# An antibody Fv against an EsaB/YukD family protein

The surface this antibody covers consists of a β-strand, a neighboring helix rich in glutamate, and the loops that follow each. It belongs to an EsaB/YukD family protein from Lachnospiraceae. All structures and outcomes here are computed predictions, with no measurement of binding behind them.

Target sequence: MILVDIYIPSVDKNYDFQVNENISVDNLTMEISEMIGNETKSGKIRETEDFMLCSLDQNKVLKKYNTLKDCGIKNGSRLMLV

Starting design: VH: QVQLQESGPGLVKPSETLSLTCTVSGGSISNDKYYWGWIRQPPGKGLEWIGSIRYRGRTYYNPSLKSRVTISVDTSKNQFSLKMNSMTAADTAVYYCARMRPPSIMKRADDDDDYDHYWGQGTLVTVSS VL: QSALTQPPSVSGAPGQRVAISCTGSSANIGAGYSVHWYQQLPRTAPKLLIYGNDKRASGVPDRFSGSQSGTSASLVITGLQPEDEADYFCQSLDSTDRAEVFGTGTKVTVL

The predicted pose of the binder on its target:
Amino acid sequence: MILVDIYIPSVDKNYDFQVNENISVDNLTMEISEMIGNETKSGKIRETEDFMLCSLDQNKVLKKYNTLKDCGIKNGSRLMLV
Amino acid sequence: QVQLQESGPGLVKPSETLSLTCTVSGGSISNDKYYWGWIRQPPGKGLEWIGSIRYRGRTYYNPSLKSRVTISVDTSKNQFSLKMNSMTAADTAVYYCARMRPPSIMKRADDDDDYDHYWGQGTLVTVSS
Amino acid sequence: QSALTQPPSVSGAPGQRVAISCTGSSANIGAGYSVHWYQQLPRTAPKLLIYGNDKRASGVPDRFSGSQSGTSASLVITGLQPEDEADYFCQSLDSTDRAEVFGTGTKVTVL
Repeated sequence: MILVDIYIPSVDKNYDFQVNENISVDNLTMEISEMIGNETKSGKIRETEDFMLCSLDQNKVLKKYNTLKDCGIKNGSRLMLV
Repeated sequence: QVQLQESGPGLVKPSETLSLTCTVSGGSISNDKYYWGWIRQPPGKGLEWIGSIRYRGRTYYNPSLKSRVTISVDTSKNQFSLKMNSMTAADTAVYYCARMRPPSIMKRADDDDDYDHYWGQGTLVTVSS
Repeated sequence: QSALTQPPSVSGAPGQRVAISCTGSSANIGAGYSVHWYQQLPRTAPKLLIYGNDKRASGVPDRFSGSQSGTSASLVITGLQPEDEADYFCQSLDSTDRAEVFGTGTKVTVL
């Protein structure tokens, strides 16, 4: 488990998550969608295939089928879900 | 303390629809943390997850059962329900309702780690003519 | 659809150590989903024993422990007692469809 900060512009919030670094980018976006959709009054977030996960530290879009570990994401990494 | 109780018929004829209701007491079904699930266990066999619902209505189904299962929630009655069409003898089982936090890959850092699961006592449903 | 694989039974004498394996795949445990463990005493509903791979549920004695490595998980019971005779199930989540997946179940017999 690693601790990451994820900014989600659609709800204008930062979240601190403990995540397994072996998660793929597409599975992480699905899990964020499930968690945020349940916490917001909208009740549903967009489909995961529309999301991009970006590293703010690396200034790049992470590849969908790579793991966070493959992308060099570690404790304290700053991410953004668009 | 939260308690869950299944209710519904114990006998269903082949090809008919099973309808079960789980009544939640001692707590509110309207909670963002929990999944409200149905699990069954054929006599002498293992556990099979049927599906779950979040209180806002999002559903999750076992792919092998999805075509004939509907789970719904009625927050005003503090209840959630299971309908399963086209019952056969293979569907004879004890049916449980449960409040769960399922296995996960991530959690919020400020999560309180309250993983108390509550299961109903279970109800035997027999499919027989 | 796929169940996690567990041995059908394990046994031990009082005071001994037993271990129960739970084997998954790259789609569930190997994708990073945690493992819960349940104890089911005869004629009762399952009870959560271990959550998040290695955390004990409320009231669970510390002779129960869990671990995860690769695509597999393990439940260990040390100081085996007669009341531990029960069925034990692991559980994870499938990344493809977020389906909850139970293990095939293991009967623990205390000799």

Residues are numbered sequentially along each chain, without an antibody numbering scheme. Binder residues are marked VH or VL, and unmarked residues belong to the target. Each round is compared with the working design, the best so far, which changes only when a round improves on it.

## The light chain and CDR-H3

Round 1 makes VL Tyr33His in CDR-L1, where the tyrosine hydrogen-bonds to Glu31 and packs against it. The substitution is computed to be neutral. Histidine only grazes Glu31, while VH Tyr35 gains a hydrogen bond to Glu34, which may offset the loss.

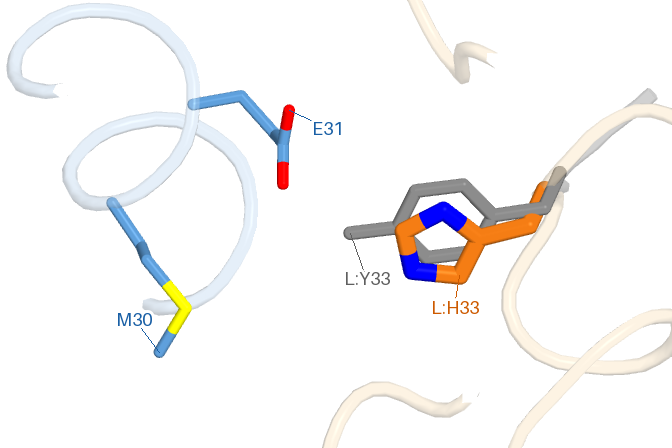
VL Tyr33His near Met30 and Glu31, with the old side chain in gray, the new one in orange and target residues in blue. In every panel, a dashed line is a polar contact in that particular model; the discussion ignores those that don't recur across predictions.

Round 2 combines VL Tyr33Glu, at the same Glu31 contact, with VH Ala109Glu in CDR-H3. The alanine rests on Asp16 and pairs with it backbone to backbone. The combination is computed to be unfavorable, and no reliable pose emerges. Each new carboxylate would lie near an acidic target residue, so repulsion is plausible, though neither substitution can be singled out.

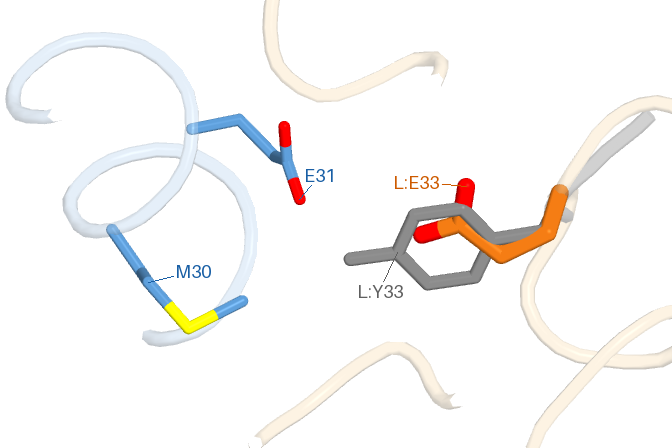
VL Tyr33Glu overlaid on the working design's pose, near Met30 and Glu31.

Round 3 makes VH Met106Lys and VH Arg108Met, both in CDR-H3. The methionine nestles among Phe17, Val19, Glu31 and Ile32, while the arginine lies against Tyr15, Phe17 and Met35 and forms a salt bridge with Glu39. This pair is computed to be strongly unfavorable, leaving the pose uncertain. Placing a charge in a largely hydrophobic patch and removing a salt bridge could both contribute.

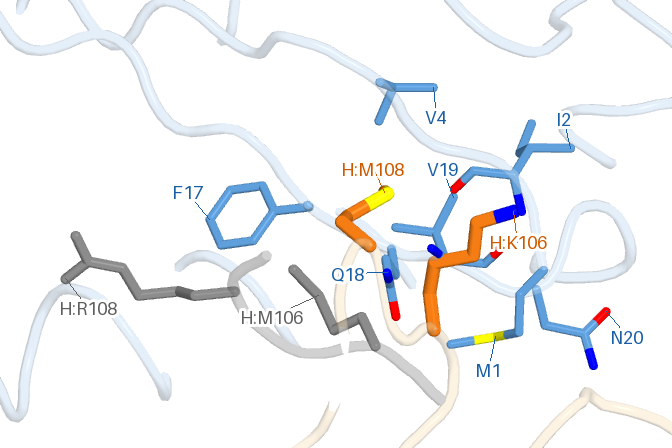
VH Met106Lys and VH Arg108Met overlaid on the working design's pose, near Phe17, Gln18 and Val19.

Round 4 tests VL Gly32Asp, at a CDR-L1 glycine whose backbone hydrogen-bonds to Asn20. The result is computed to be unfavorable. Aspartate packs on Asn20, but the hydrogen bond disappears, as does the backbone bond between VH Ile105 and Asn20. The added side chain probably crowds a spot where the main chains need to approach closely.

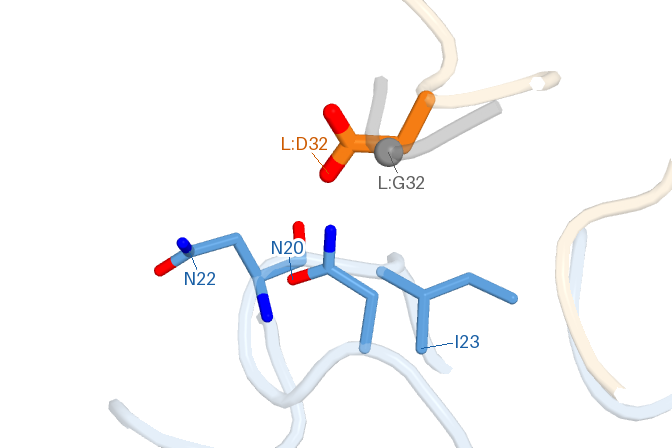
VL Gly32Asp beside Asn20, Asn22 and Ile23.

## The strand, the hydrophobic patch and Asn38

Round 5 pairs VH Arg54Phe with VH Met106His. The arginine, in CDR-H2, packs on Asn38 and hydrogen-bonds to it, and the methionine occupies the patch around Phe17. Together they are computed to be strongly unfavorable, and the complex cannot be placed with confidence. A rigid, polar histidine may suit the patch poorly, but the phenylalanine's share is unknown.

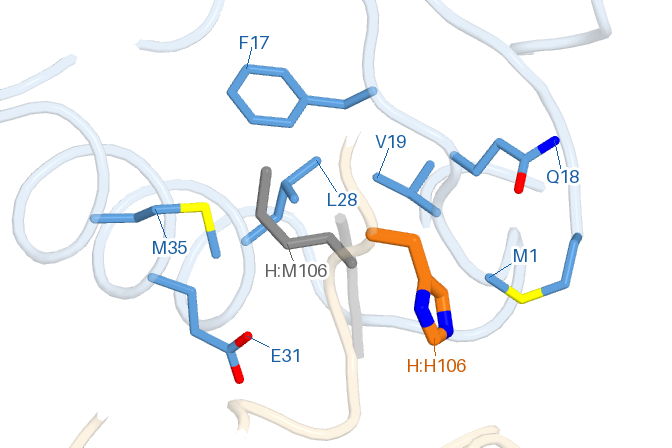
VH Met106His near Phe17, Val19, Glu31 and Met35.

In round 6, VH Lys107Gly removes a CDR-H3 side chain that packs on Gln18, at a position that also pairs with the Gln18 backbone. This is computed to be unfavorable. The backbone bond survives without the packing, VH Arg58 shifts its salt bridge from Glu34 to Glu47, and VH Tyr35 gains a bond to Glu34. Glycine's flexibility may make the strand-like shape of the loop harder to hold.

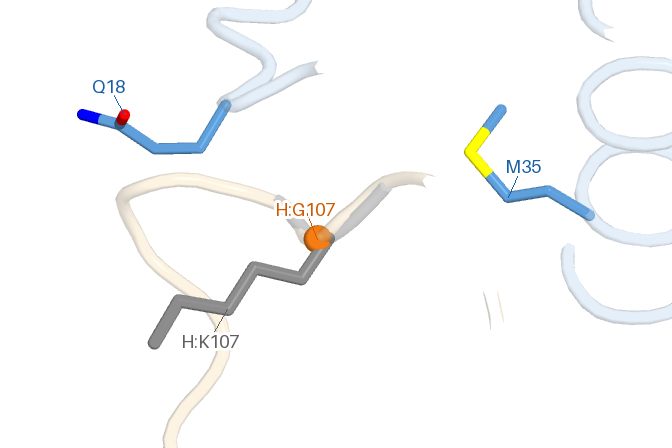
VH Lys107Gly with Gln18 and Met35.

Round 7 makes VH Met106Ile, again at the contact with Phe17, Val19, Glu31 and Ile32. The computed effect is neutral. Isoleucine keeps these neighbors and adds Met35. Elsewhere, VH Tyr35 and VL Arg98 gain interactions with Glu34, and VH Arg54 stops packing on Asn38. The patch appears to accept another nonpolar side chain of similar size.

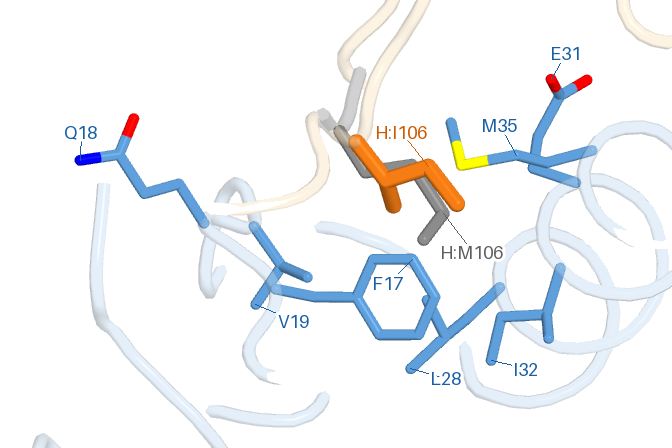
VH Met106Ile among Phe17, Val19, Glu31, Ile32 and Met35.

Round 8 takes the arginine that packs and bonds with Asn38 and makes VH Arg54Gln. It is computed to make no appreciable difference. Glutamine retains both interactions, and VH Arg56 gains a hydrogen bond to the Asn38 backbone. A positive charge therefore seems unnecessary at VH position 54.

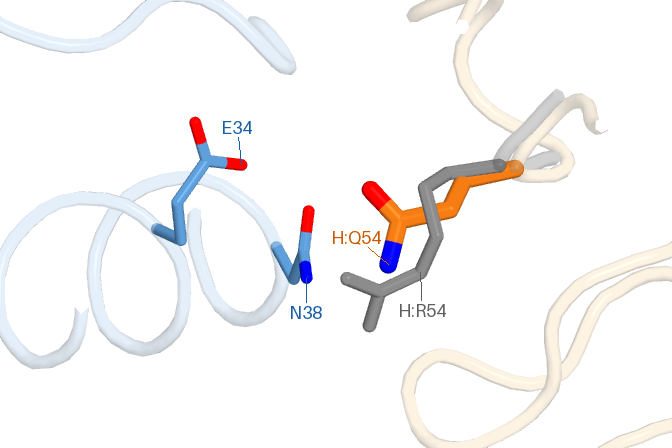
VH Arg54Gln beside Glu34 and Asn38.

Round 9 gives that Asn38 contact a shorter amide, VH Arg54Asn. This too is computed to be neutral. Asparagine hardly reaches Glu34 or Asn38, but VH Tyr35 now hydrogen-bonds to Asn38 and may stand in for the arginine.

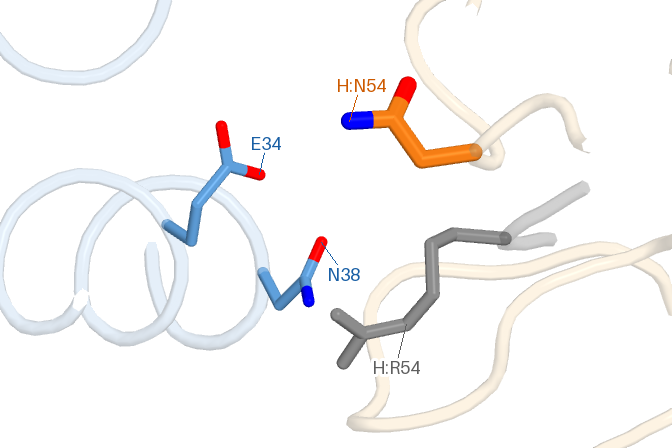
VH Arg54Asn beside Glu34 and Asn38.

Round 10 makes VH Met106Lys alone, replacing the methionine that lies against Phe17, Val19, Glu31 and Ile32. It is computed to be strongly unfavorable, with no dependable pose. The likely cost is that of burying a charge among nonpolar groups, even with Glu31 nearby. Lysine is thus sufficient to produce a loss like that of round 3, and the effect of VH Arg108Met remains unknown.

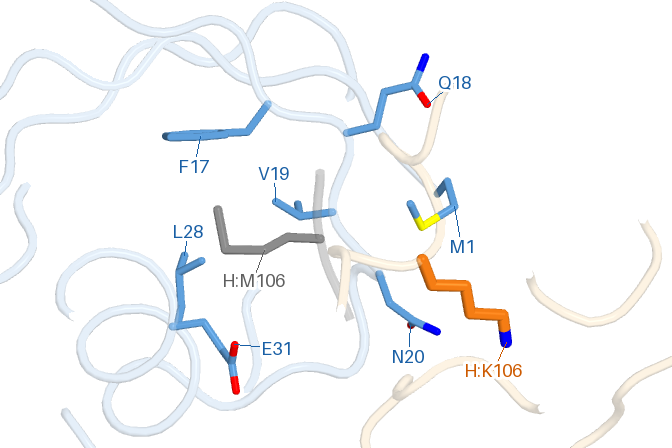
VH Met106Lys overlaid on the working design's pose, near Phe17, Val19 and Glu31.

Round 11 combines VH Ile105Val with VL Arg98Lys. The isoleucine, in CDR-H3, packs on Ile23 and Glu31 and bonds backbone to backbone with Asn20. The arginine, in CDR-L3, packs on Met30 and Glu34 and forms a salt bridge with Glu31. The pair is computed to be neutral. Valine keeps the isoleucine's contacts, and lysine keeps the salt bridge but loses the packing, which suggests that this packing is dispensable.

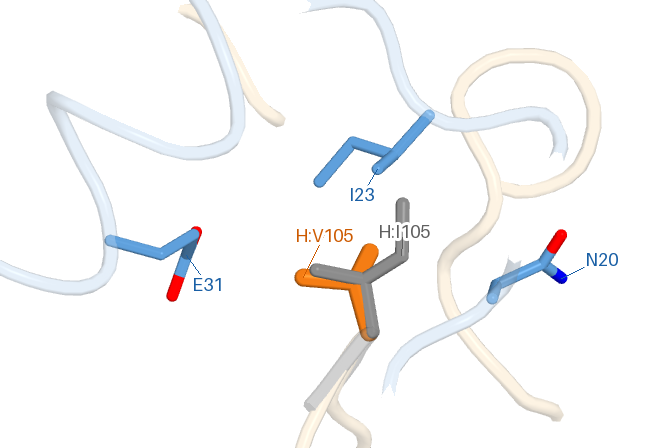
VH Ile105Val near Asn20, Ile23 and Glu31.

## The end of the helix and the following loop

Round 12 makes VH Asp32Gly in CDR-H1, where the aspartate packs on Asn38. The outcome is computed to be essentially unchanged. Glycine only brushes Asn38, and VL Arg98 gains a salt bridge with Glu34. The aspartate's contact seems to be peripheral.

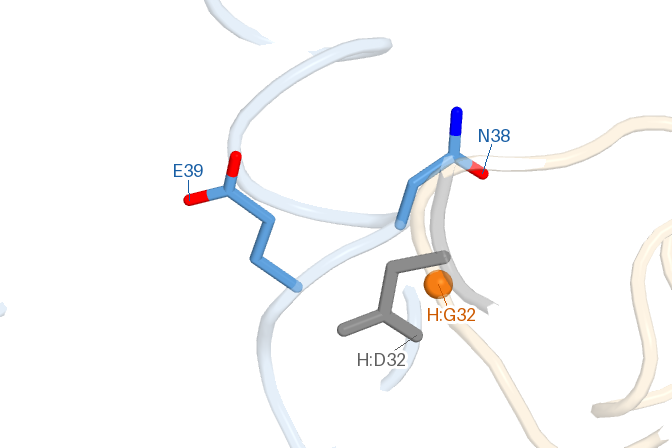
VH Asp32Gly near Asn38 and Glu39.

Round 13 tests VH Arg54His, replacing the arginine that packs and bonds with Asn38. The substitution is computed to be favorable and enters the working design. Histidine packs on Asn38 without a hydrogen bond, while VH Tyr35 bonds to that residue and VH Arg56 to its backbone. These bonds appeared separately in rounds 9 and 8. The compact ring may help by preserving the packing while leaving room for both.

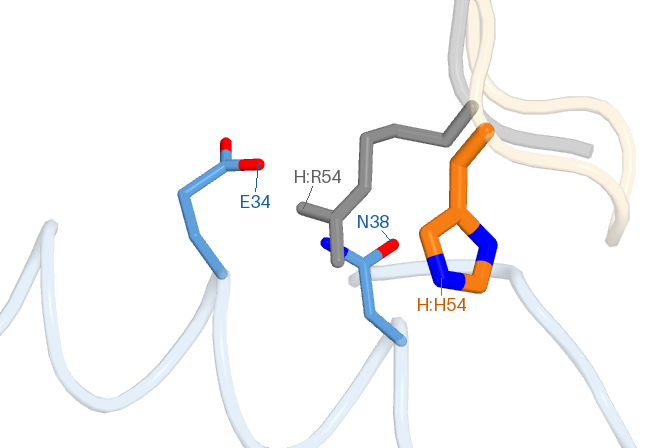
VH Arg54His beside Glu34 and Asn38.

Round 14 makes VH Arg56His, also in CDR-H2. In the working design this arginine hydrogen-bonds to the backbones of Asn38 and Thr40 and packs on Asn38, Thr40, Lys41 and Gly43. The change is computed to be favorable and is carried forward. Histidine keeps the bond to the Thr40 backbone and packs on Asn38, Lys41 and Gly43. It gains no contacts to explain the improvement, but a less flexible side chain, or less positive charge beside Lys41, could be responsible.

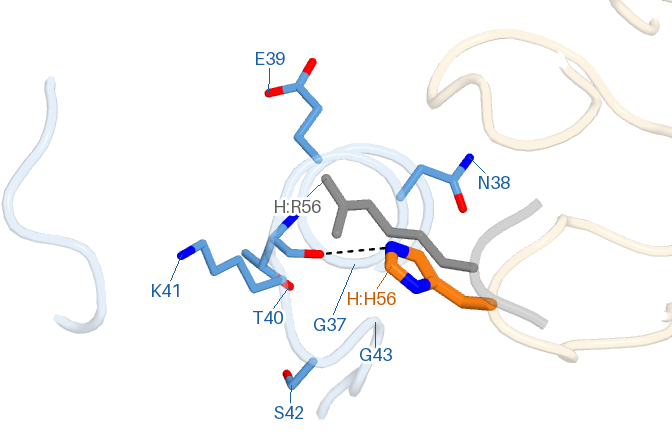
VH Arg56His against the target segment from Gly37 to Gly43.

Round 15 makes VH Tyr35Lys in CDR-H1. The tyrosine now packs on Glu34 and hydrogen-bonds to both Glu34 and Asn38. The substitution is computed to be unfavorable. Lysine forms a salt bridge with Glu34, but VH Arg58 loses its own bridge to Glu34 and its bond to Asn38, and VH His56 loses its bond to the Thr40 backbone. The lysine probably competes with the arginine and unsettles the surrounding network.

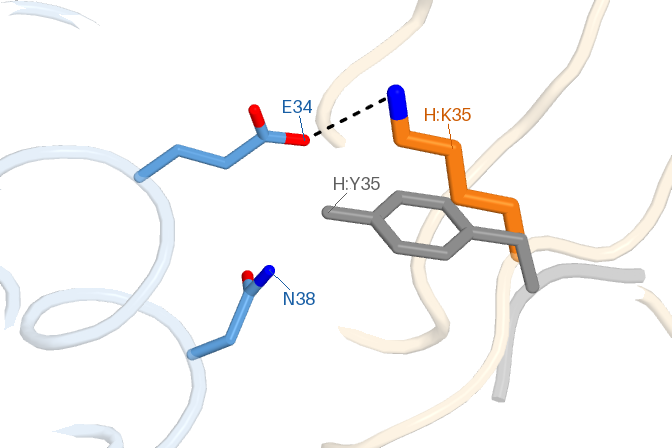
VH Tyr35Lys beside Glu34 and Asn38.

## CDR-H3 between strand and helix

Round 16 combines VH Ile105Ala with VH Met106Ile. The original isoleucine packs on Ile23 and Glu31 and pairs with the Asn20 backbone, and the methionine now touches Phe17, Val19, Glu31, Ile32 and Met35. The pair is computed to be favorable, and both substitutions are kept. Alanine gives up only the Glu31 contact, while the new isoleucine retains all the methionine's neighbors. A smaller side chain may let its branched neighbor settle better. However, VH Met106Ile was neutral in an earlier background and the alanine is never tested alone, so the credit cannot be divided.

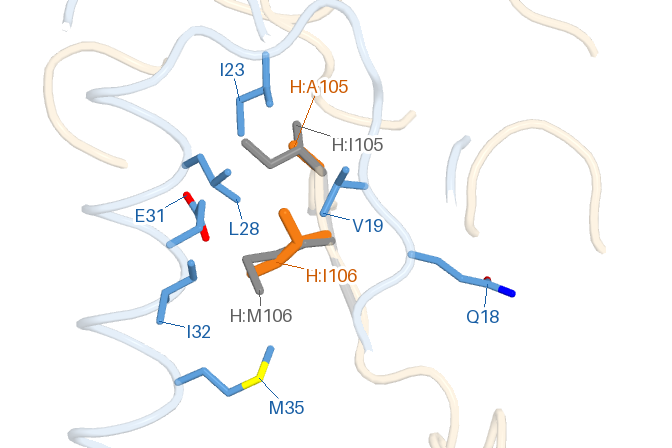
VH Ile105Ala and VH Met106Ile near Val19, Ile23, Glu31, Ile32 and Met35.

## The complex as a whole

The best design is that of round 16, which carries VH Arg54His, VH Arg56His, VH Ile105Ala and VH Met106Ile with VL unchanged. It is computed to be far more favorable than the starting design, and its interface is predicted with confidence.

Final design: VH: QVQLQESGPGLVKPSETLSLTCTVSGGSISNDKYYWGWIRQPPGKGLEWIGSIHYHGRTYYNPSLKSRVTISVDTSKNQFSLKMNSMTAADTAVYYCARMRPPSAIKRADDDDDYDHYWGQGTLVTVSS VL: QSALTQPPSVSGAPGQRVAISCTGSSANIGAGYSVHWYQQLPRTAPKLLIYGNDKRASGVPDRFSGSQSGTSASLVITGLQPEDEADYFCQSLDSTDRAEVFGTGTKVTVL

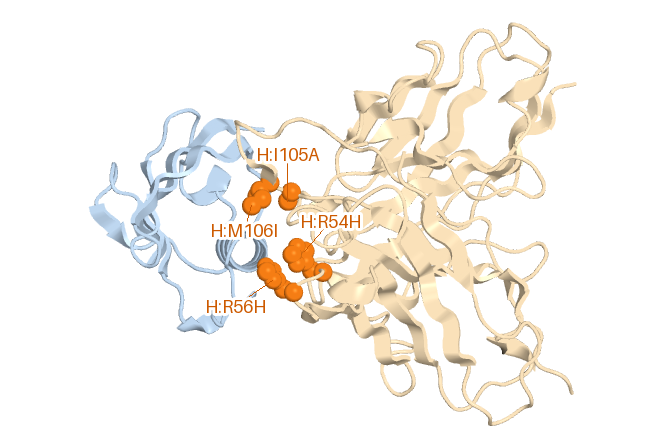
The final complex, with the target in pale blue, the binder in pale orange and side chains that differ from the start as orange spheres.

## What this target asks of a binder

The predictions favor a CDR-H3 that pairs through the backbones of VH positions 105, 107 and 109 with Asn20, Gln18 and Asp16. VH position 106 needs a nonpolar side chain, methionine or isoleucine, for the patch around Phe17, Val19 and Ile32. VH position 105 can be as small as alanine, at least beside VH Ile106. VH Arg108 supplies a salt bridge to Glu39, although its importance is never isolated.

Along the acidic helix, the favored design meets Glu31 and Glu34 with hydrogen bond donors and positive charges from VL Tyr33, VL Arg98, VH Tyr35, VH Arg58 and VH Tyr60. Around Asn38 and the following loop, histidine is preferred to arginine at VH positions 54 and 56.

The predictions argue most strongly against lysine at VH position 106. They also disfavor glycine at VH position 107, aspartate in place of VL Gly32, lysine in place of VH Tyr35, and glutamates placed opposite Asp16 and Glu31 together.